A glutamate on a loop of the small ribosomal subunit protein uS8 lies against a run of backbone from an antibody's heavy chain. The antibody's light chain meets a helix and a strand of the same target.

Target sequence: MINDIISDSLTRIRNAGMRKLETTKLLHSKVVEALVGIFQAKGYIESFNVIEEDKKKFINVVLKYDEKGKSVINELKRISKPGRRVYKGKDEIKRFKNGYGTIVVSTSHGVLANDEAYKAGVGGEILCTIW

Starting antibody Fv: VH: DVQLQESGPSLVKPSQTLSLTCSVTGDSSKARQLSWIRKFPGNRLEYMGYVLRQGVAYYNPSLKSRISITRDTSKNQYYLDLNSVTTEDTATYYCANLNGSYWGQGTLVTVSA VL: DIVLTQSPATLSVTPGNSVSLSCRASQSVSNYLHWYQQKSHESPRLLIKFASTLESGIPSRFSGSGSGTDFTLSINSVETEDFGMYFCQQIRSLPYTFGGGTKLEIK

The predicted pose of the binder on its target:
């Protein structure tokens, strides 16, 4: 039983990058799909796709590495957890790592990167950070 | 900048294997994962599959028993093999990097007796 | 497979006017949709990624909108170099699929 599907997904991505795997498979959910979509758009993964195996949905993530074979993800950190939720207003999410990193925020407008959430004038639950 | 160029025969007989090469020149770091796409007469595009940096491949189920996509990193070349072709495989074949930002010029392959 | 239906099949326009091209998916693809242009005797050219993000080097007269199942490519003040085929592609689920295309031609 997975109690925190976001934490599980982040751990799988982190471990796959440390092992220099080409792909990793995540359990599917709408929130995890939105999260990896932001990772792709911000250049932290090459791509992802929804796949179906034995009538169950998964997310296939294609990991991204630099010229020297090092993962492009420096740190991937779960922030809000089921037992300890973390919320921030729009003015608290404007920048991360001097603009080099991304905060993934669950908002009334959906799951957004911090720059998108700030532009939309919303804050929300801080799911994770990546840089 | 990166350039992709398809090469191979323009005419293949039915039941033979269609073999194409995609050569990557320039900044090859922008095309380490590579897709093959074909365009049929009548402007229908079909995604055939891809190969990733270390050789993991995906094949469209419509082609899975007939298709192989491989690579040679020392030559910056990517290969498409399509077995047992028929006239229905007549198309323009393209290679493209995985995210679709760079495409080759395409090569027309006609399958005819 | 996710079917993408593009309409209209052909769109005739006088240069200087604006147009909108439609792409409809048979099931939600969220924002995981790209738009390509293909002129005669050329390879496809990526215009819009992730429904609304303009690819580097593409003129600002191109824009994309939509999410879920309904998507629009808009060309503001069409120029003569814009005539050709336009394809949408979904990248949410394998196999990736393309629409049947819209031909943009001079009126």
């Amino acid at each position: 039983m997975i109690n925190d599907i976001i934490s599980d997904s982040l751990t799988r991505i982190r471990n796959a990058g440390m092992r220099k795997l080409e792909t990793t498979k995540l359990l599917h959910s709408k929130v995890v799909e939105a999260l990896v979509g932001i990772f792709q758009a911000k250049g932290y993964i090459e791509s992802f796709n929804v796949i179906e195996e034995d009538k169950k949905k998964f997310i296939n993530v294609v990991l991204k590495y630099d010229e020297k074979g090092k993962s492009v993800i420096n740190e991937l950190k779960r922030i809000s957890k089921p037992g300890r939720r973390v919320y921030k207003g729009k003015d608290e999410i404007k920048r991360f790592k001097n603009g080099y990193g991304t905060i993934v925020v669950s908002t009334s407008h959906g799951v957004l990167a911090n720059d998108e959430a700030y532009k939309a004038g919303v804050g929300g639950e801080i799911l994770c950070t990546i840089w | 900048d990166v350039q992709l160029q398809e090469s191979g025969p323009s005419l293949v007989k039915p039941s033979q294997t269609l073999s194409l090469t995609c050569s990557v020149t320039g900044d090859s770091s922008k095309a380490r994962q590579l897709s093959w796409i074909r365009k049929f007469p009548g402007n229908r595009l079909e995604y055939m599959g891809y190969v990733l940096r270390q050789g993991v491949a995906y094949y469209n189920p419509s082609l899975k028993s007939r298709i192989s996509i491989t690579r040679d990193t020392s030559k910056n070349q990517y290969y498409l093999d399509l077995n047992s072709v028929t006239t229905e495989d007549t198309a323009t074949y393209y290679c493209a990097n995985l995210n679709g930002s760079y495409w080759g010029q395409g090569t027309l392959v006609t399958v005819s007796a | 497979d996710i079917v993408l239906t593009q309409s209209p099949a052909t769109l005739s326009v006088t240069p200087g006017n604006s147009v909108s091209l439609s792409c409809r998916a048979s099931q939600s693809v969220s924002n995981y949709l790209h738009w390509y242009q293909q002129k005669s005797h050329e390879s496809p050219r990526l215009l819009i990624k992730f429904a609304s993000t303009l690819e580097s080097g593409i003129p600002s007269r191109f824009s994309g909108s939509g999410s879920g199942t309904d998507f629009t490519l808009s060309i503001n003040s069409v120029e003569t170099e814009d005539f050709g085929m336009y394809f949408c592609q979904q990248i949410r689920s394998l196999p990736y699929t393309f629409g049947g295309g819209t031909k943009l031609e001079i009126k």

Structures and outcomes alike come from computational prediction, and none has been confirmed by experiment. H: and L: mark heavy- and light-chain residues, numbered sequentially along each chain, and unprefixed residues belong to the target. Each variant is compared with the parent sequence, the best design up to that point.

## H:S29N

H:Ser29, in CDR-H1, only grazes Glu67. What does a slightly longer amide side chain do here?

The edit is predicted to be tolerated, with essentially no change, and the parent sequence stays. H:Asn29 hydrogen-bonds to Glu67, but the H:Arg32 salt bridge to Glu67 and the L:Tyr96 hydrogen bond to Asn49 disappear. Gain and losses may cancel.

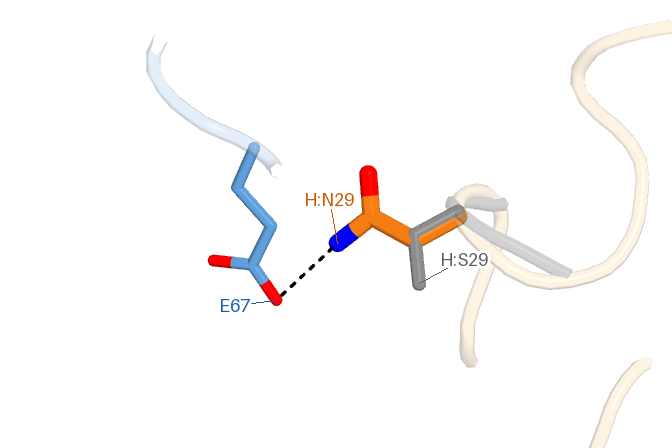
H:S29N beside Glu67, with the old side chain gray, the new one orange and target residues blue. Throughout, dashed lines are the polar contacts of just the one model drawn; a bond that most other predictions lack is treated as absent in the text.

## L:Y32D

L:Tyr32, in CDR-L1, packs against Glu33, Gly37 and Phe48 and hydrogen-bonds to the Glu33 backbone. Can aspartate stand in?

The swap is predicted to be severely damaging, leaving no reliable binding pose. Aspartate probably cannot cover the surface the ring did, and it brings negative charge near Glu33.

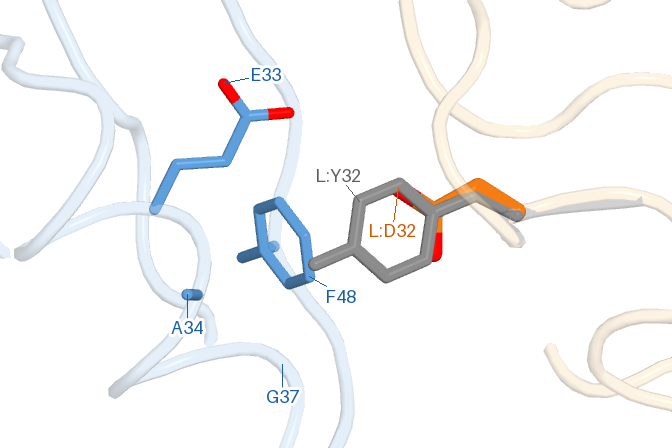
L:Y32D, overlaid on the parent pose, with Glu33, Gly37 and Phe48.

## H:R32S and L:Y32T

H:Arg32 forms a salt bridge with Glu67, while L:Tyr32 lies against the helix and Phe48. What if both become small, neutral hydroxyl residues?

This pair is predicted to be highly damaging, and the model cannot place the antibody with confidence. Either edit could be responsible, though the aspartate result also suggests a need for the ring at L:32.

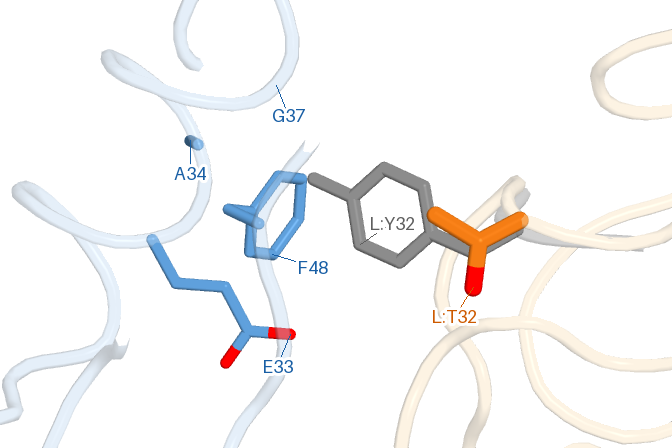
L:Y32T, overlaid on the parent pose, with Glu33, Gly37 and Phe48.

## H:Y50W and L:S93R

H:Tyr50, in CDR-H2, brushes Asn49 and Asn60, and L:Ser93, in CDR-L3, brushes Val50. How do larger residues fare at these light contacts?

Together they are predicted to be very damaging, with no convincing complex. Tryptophan might crowd the interface, or arginine might be repelled by Lys57, but the effects cannot be separated.

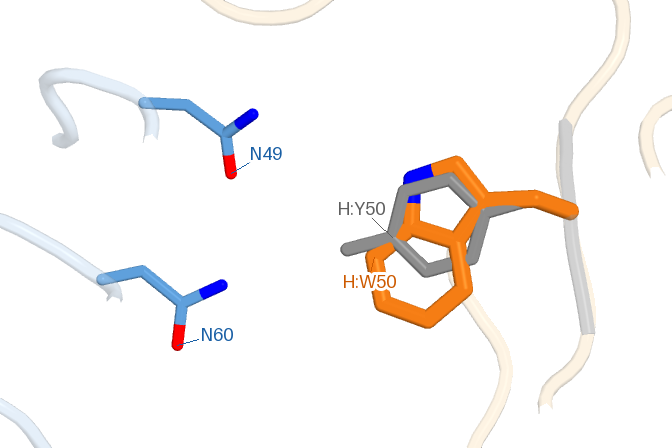
H:Y50W, overlaid on the parent pose, with Asn49 and Asn60.

## L:L94Y

L:Leu94, in CDR-L3, rests on Asn49 in the target strand. Does tyrosine suit this spot?

Tyrosine is predicted to be strongly damaging, and the pose becomes uncertain. Its long, rigid side chain may not fit the space leucine fills.

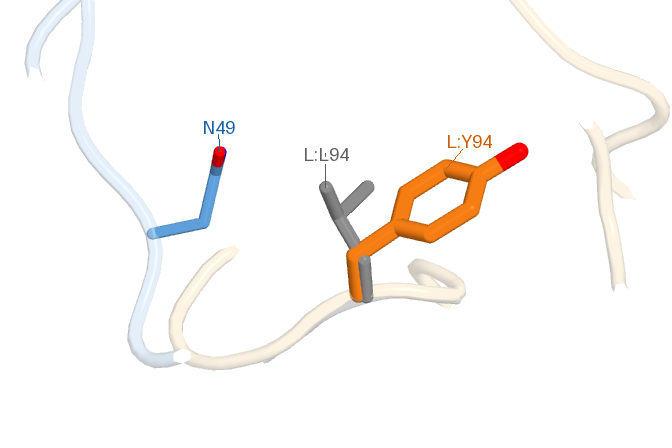
L:L94Y, overlaid on the parent pose, with Asn49.

## L:L94M

What about methionine, which is flexible and close to leucine in size, in place of L:Leu94 against Asn49?

It too is predicted to be severely damaging, again without a dependable pose. Excess bulk cannot explain both results, so the position seems to favor leucine's compact, branched shape.

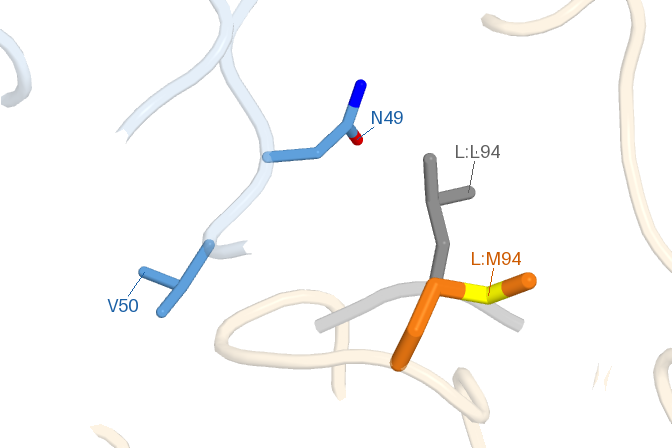
L:L94M with Asn49 and Val50.

## L:R92E

L:Arg92, in CDR-L3, forms a salt bridge with Glu33, packs against Val50 and shares a backbone hydrogen bond with it. It also sits near the like-charged Lys57. What follows from reversing its charge?

The reversal is predicted to be highly damaging, and no trustworthy pose emerges. Repulsion from Glu33 probably outweighs any relief near Lys57.

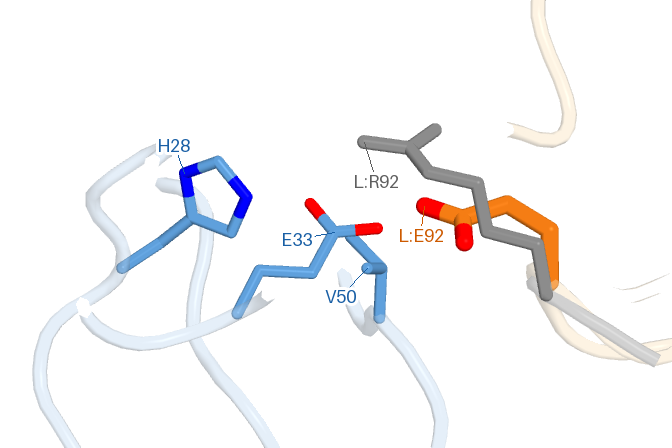
L:R92E, overlaid on the parent pose, with His28, Glu33 and Val50.

## H:Y50F and L:I91L

H:Tyr50 lightly touches Asn49 and Asn60, as L:Ile91 in CDR-L3 does Gln40 and Phe48. What happens when one loses its hydroxyl and the other shifts its branch point?

Conservative as they look, the edits are predicted to be very damaging, with no well-defined complex. Such faint contacts do not explain this. One or both residues may support the shape of the binding loops.

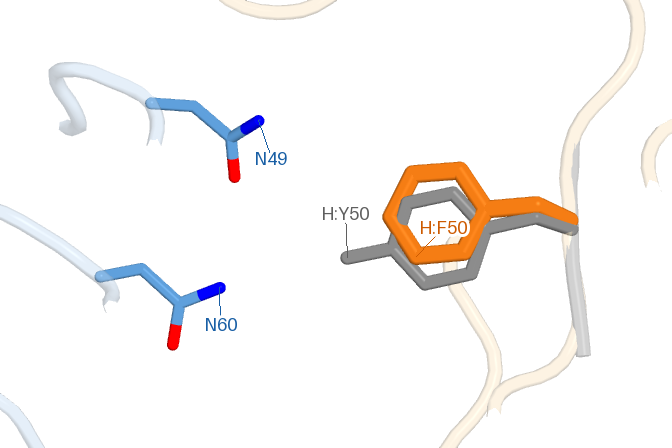
H:Y50F, overlaid on the parent pose, with Asn49 and Asn60.

## H:Q54I

H:Gln54, in CDR-H2, packs against the loop glutamate, Glu22, and hydrogen-bonds to it through its backbone. Can isoleucine do the same job?

The edit is predicted to be severely damaging, and the antibody no longer docks convincingly. Isoleucine has the same backbone groups, but its β-branched, nonpolar side chain may distort the turn or sit poorly beside a carboxylate.

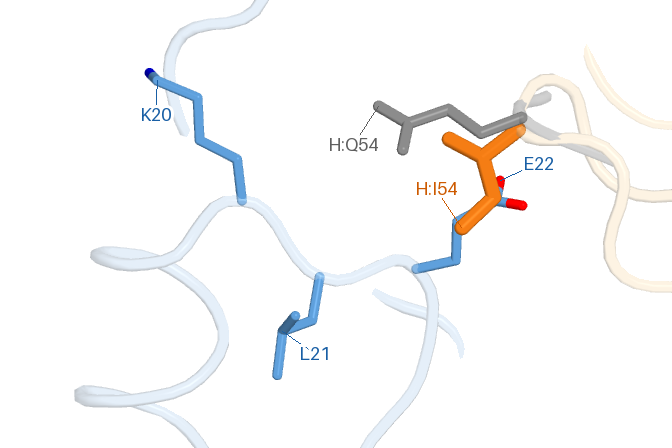
H:Q54I, overlaid on the parent pose, with Lys20, Leu21 and Glu22.

## L:R92Y

L:Arg92 pairs with Glu33 and lies on Val50, close to Lys57. How does a neutral aromatic residue compare?

Tyrosine is predicted to be highly advantageous, and this variant becomes the parent sequence. L:Tyr92 hydrogen-bonds to Glu33, packs against both Glu33 and Val50, and keeps the backbone bond to Val50. L:Ser93 and L:Leu94 now also hydrogen-bond to the Val50 backbone, and L:Leu94 reaches Ile51.

The H:Arg32 salt bridge and the packing of L:Phe50 on Gln40 are lost. The likely gain is that tyrosine satisfies Glu33 without repelling Lys57, letting CDR-L3 settle along the strand.

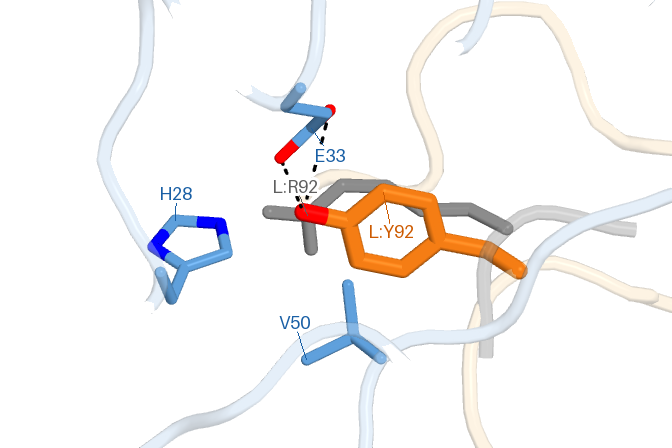
L:R92Y with His28, Glu33 and Val50.

## H:R53G and H:G55R

H:Arg53 and H:Gly55 both hydrogen-bond to Glu22 through their backbones. Can they trade places?

The exchange is predicted to be strongly damaging and yields no credible pose. The turn may need glycine's conformational freedom at H:55 or the arginine at H:53, and this variant cannot tell which.

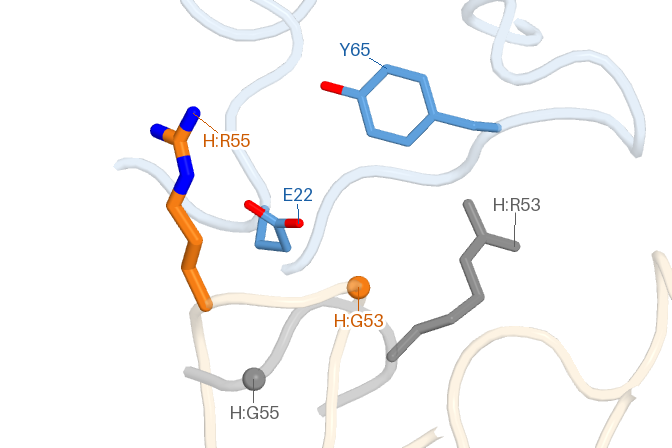
H:R53G and H:G55R with Glu22 and Tyr65.

## L:Y92K and L:Y96Q

L:Tyr92 engages Glu33 and Val50, while L:Tyr96, also in CDR-L3, packs against Asn49 and hydrogen-bonds to it. What do flexible polar side chains achieve in their place?

The combination is predicted to be very damaging, leaving the pose unresolved. Both new residues can form hydrogen bonds, so the loss of ring packing is a plausible cause, as is renewed positive charge near Lys57.

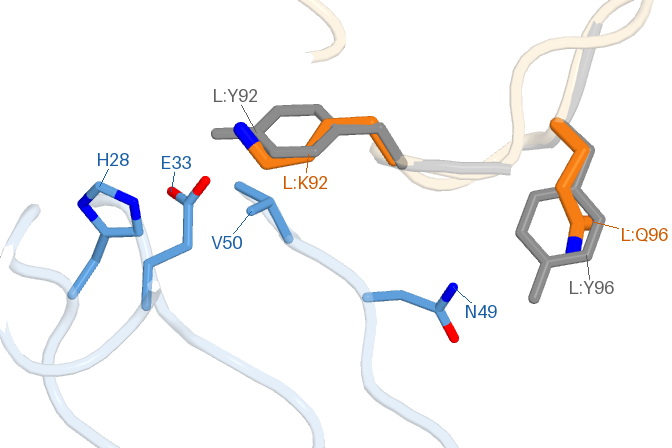
L:Y92K and L:Y96Q, overlaid on the parent pose, with Glu33, Asn49 and Val50.

## H:S28L and L:S93M

H:Ser28, in CDR-H1, makes no lasting target contact, and L:Ser93 hydrogen-bonds to the Val50 backbone. What if both turn hydrophobic?

The pair is predicted to be advantageous, and both edits pass into the parent sequence. L:Met93 trades the hydrogen bond for packing against Val50 and Lys57, and H:Arg53 gains a salt bridge with Glu46. H:Leu28 still has no steady contact. Methionine, which can lie along lysine's hydrocarbon stem, is the likelier contributor, but neither edit is tested alone.

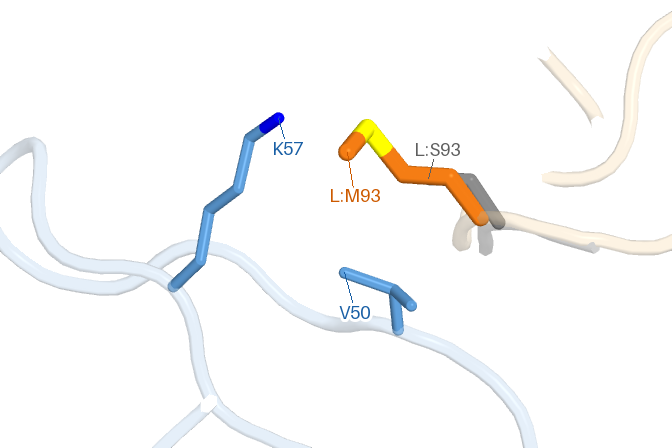
L:S93M with Val50 and Lys57.

## L:Y92R and L:M93V

L:Tyr92 contacts Glu33 and Val50, and L:Met93 covers Val50 and Lys57. How does the original arginine do with a valine beside it?

This variant is predicted to be severely damaging, and the pose shifts. L:Arg92 regains its Glu33 salt bridge but loses Val50, while L:Val93 makes no persistent contact. CDR-H1 picks up contacts with Tyr65 and Glu67, but H:Arg53 loses its Glu46 salt bridge and H:Val56 leaves Glu22. The new contacts apparently cannot replace the grip on the strand and loop.

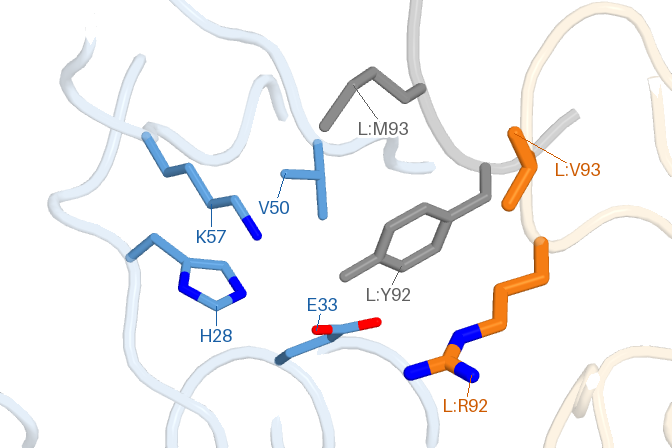
L:Y92R and L:M93V with Glu33, Val50 and Lys57.

## H:Q33K and L:I91Y

H:Gln33, in CDR-H1, skims Glu46 and Val62, and L:Ile91 skims Phe48. What do a positive charge and a ring bring here?

They are predicted to be highly damaging, so the parent sequence stands. H:Lys33 does form a salt bridge with Glu46, while L:Tyr91 only grazes Phe48 and Asn49. These contacts leave the drop unexplained, though lysine might compete with H:Arg53 for Glu46, or tyrosine might strain CDR-L3.

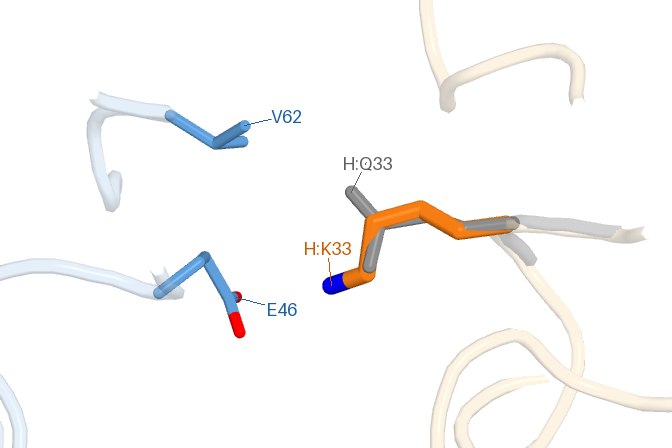
H:Q33K with Glu46 and Val62.

## What the target wants

The best design carries H:S28L, L:R92Y and L:S93M. It is predicted to be far better than the start, with a confidently modelled interface.

Final sequence: VH: DVQLQESGPSLVKPSQTLSLTCSVTGDLSKARQLSWIRKFPGNRLEYMGYVLRQGVAYYNPSLKSRISITRDTSKNQYYLDLNSVTTEDTATYYCANLNGSYWGQGTLVTVSA VL: DIVLTQSPATLSVTPGNSVSLSCRASQSVSNYLHWYQQKSHESPRLLIKFASTLESGIPSRFSGSGSGTDFTLSINSVETEDFGMYFCQQIYMLPYTFGGGTKLEIK

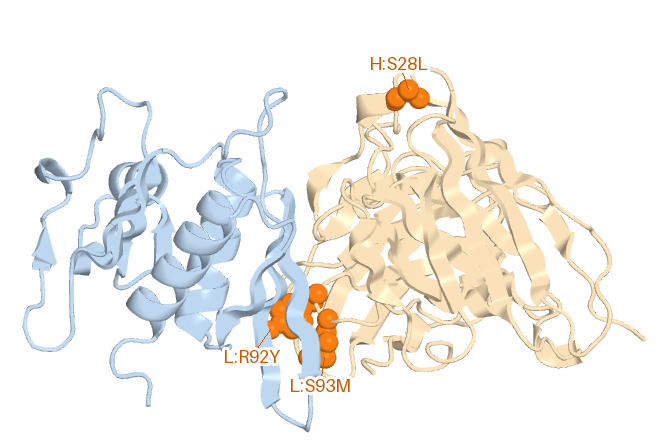
The final complex, with the target pale blue, the antibody pale orange and side chains that differ from the start as orange spheres.

The predictions favor CDR-L3 lying along the strand from Asn49 to Ile51, with backbone hydrogen bonds to Val50. They favor tyrosine at L:92 to engage both Glu33 and Val50, leucine at L:94 against Asn49 and Ile51, and an aromatic ring at L:32 on Phe48. With less certainty, since these are only changed in pairs, they favor methionine at L:93 across Val50 and Lys57 and tyrosine at L:96 on Asn49.

On the heavy chain, they favor an intact CDR-H2 turn. H:Arg53, H:Gln54 and H:Val56 offer their backbones to Glu22, H:Leu52 packs against Glu22 and Val62, and H:Arg53 pairs with Glu46.

The predictions argue against acidic residues near Glu33, substitutes for L:Leu94 and changes to that turn. They also urge caution at H:50 and L:91, where every paired edit fares badly despite minimal target contact. An added salt bridge does not by itself mean stronger predicted binding.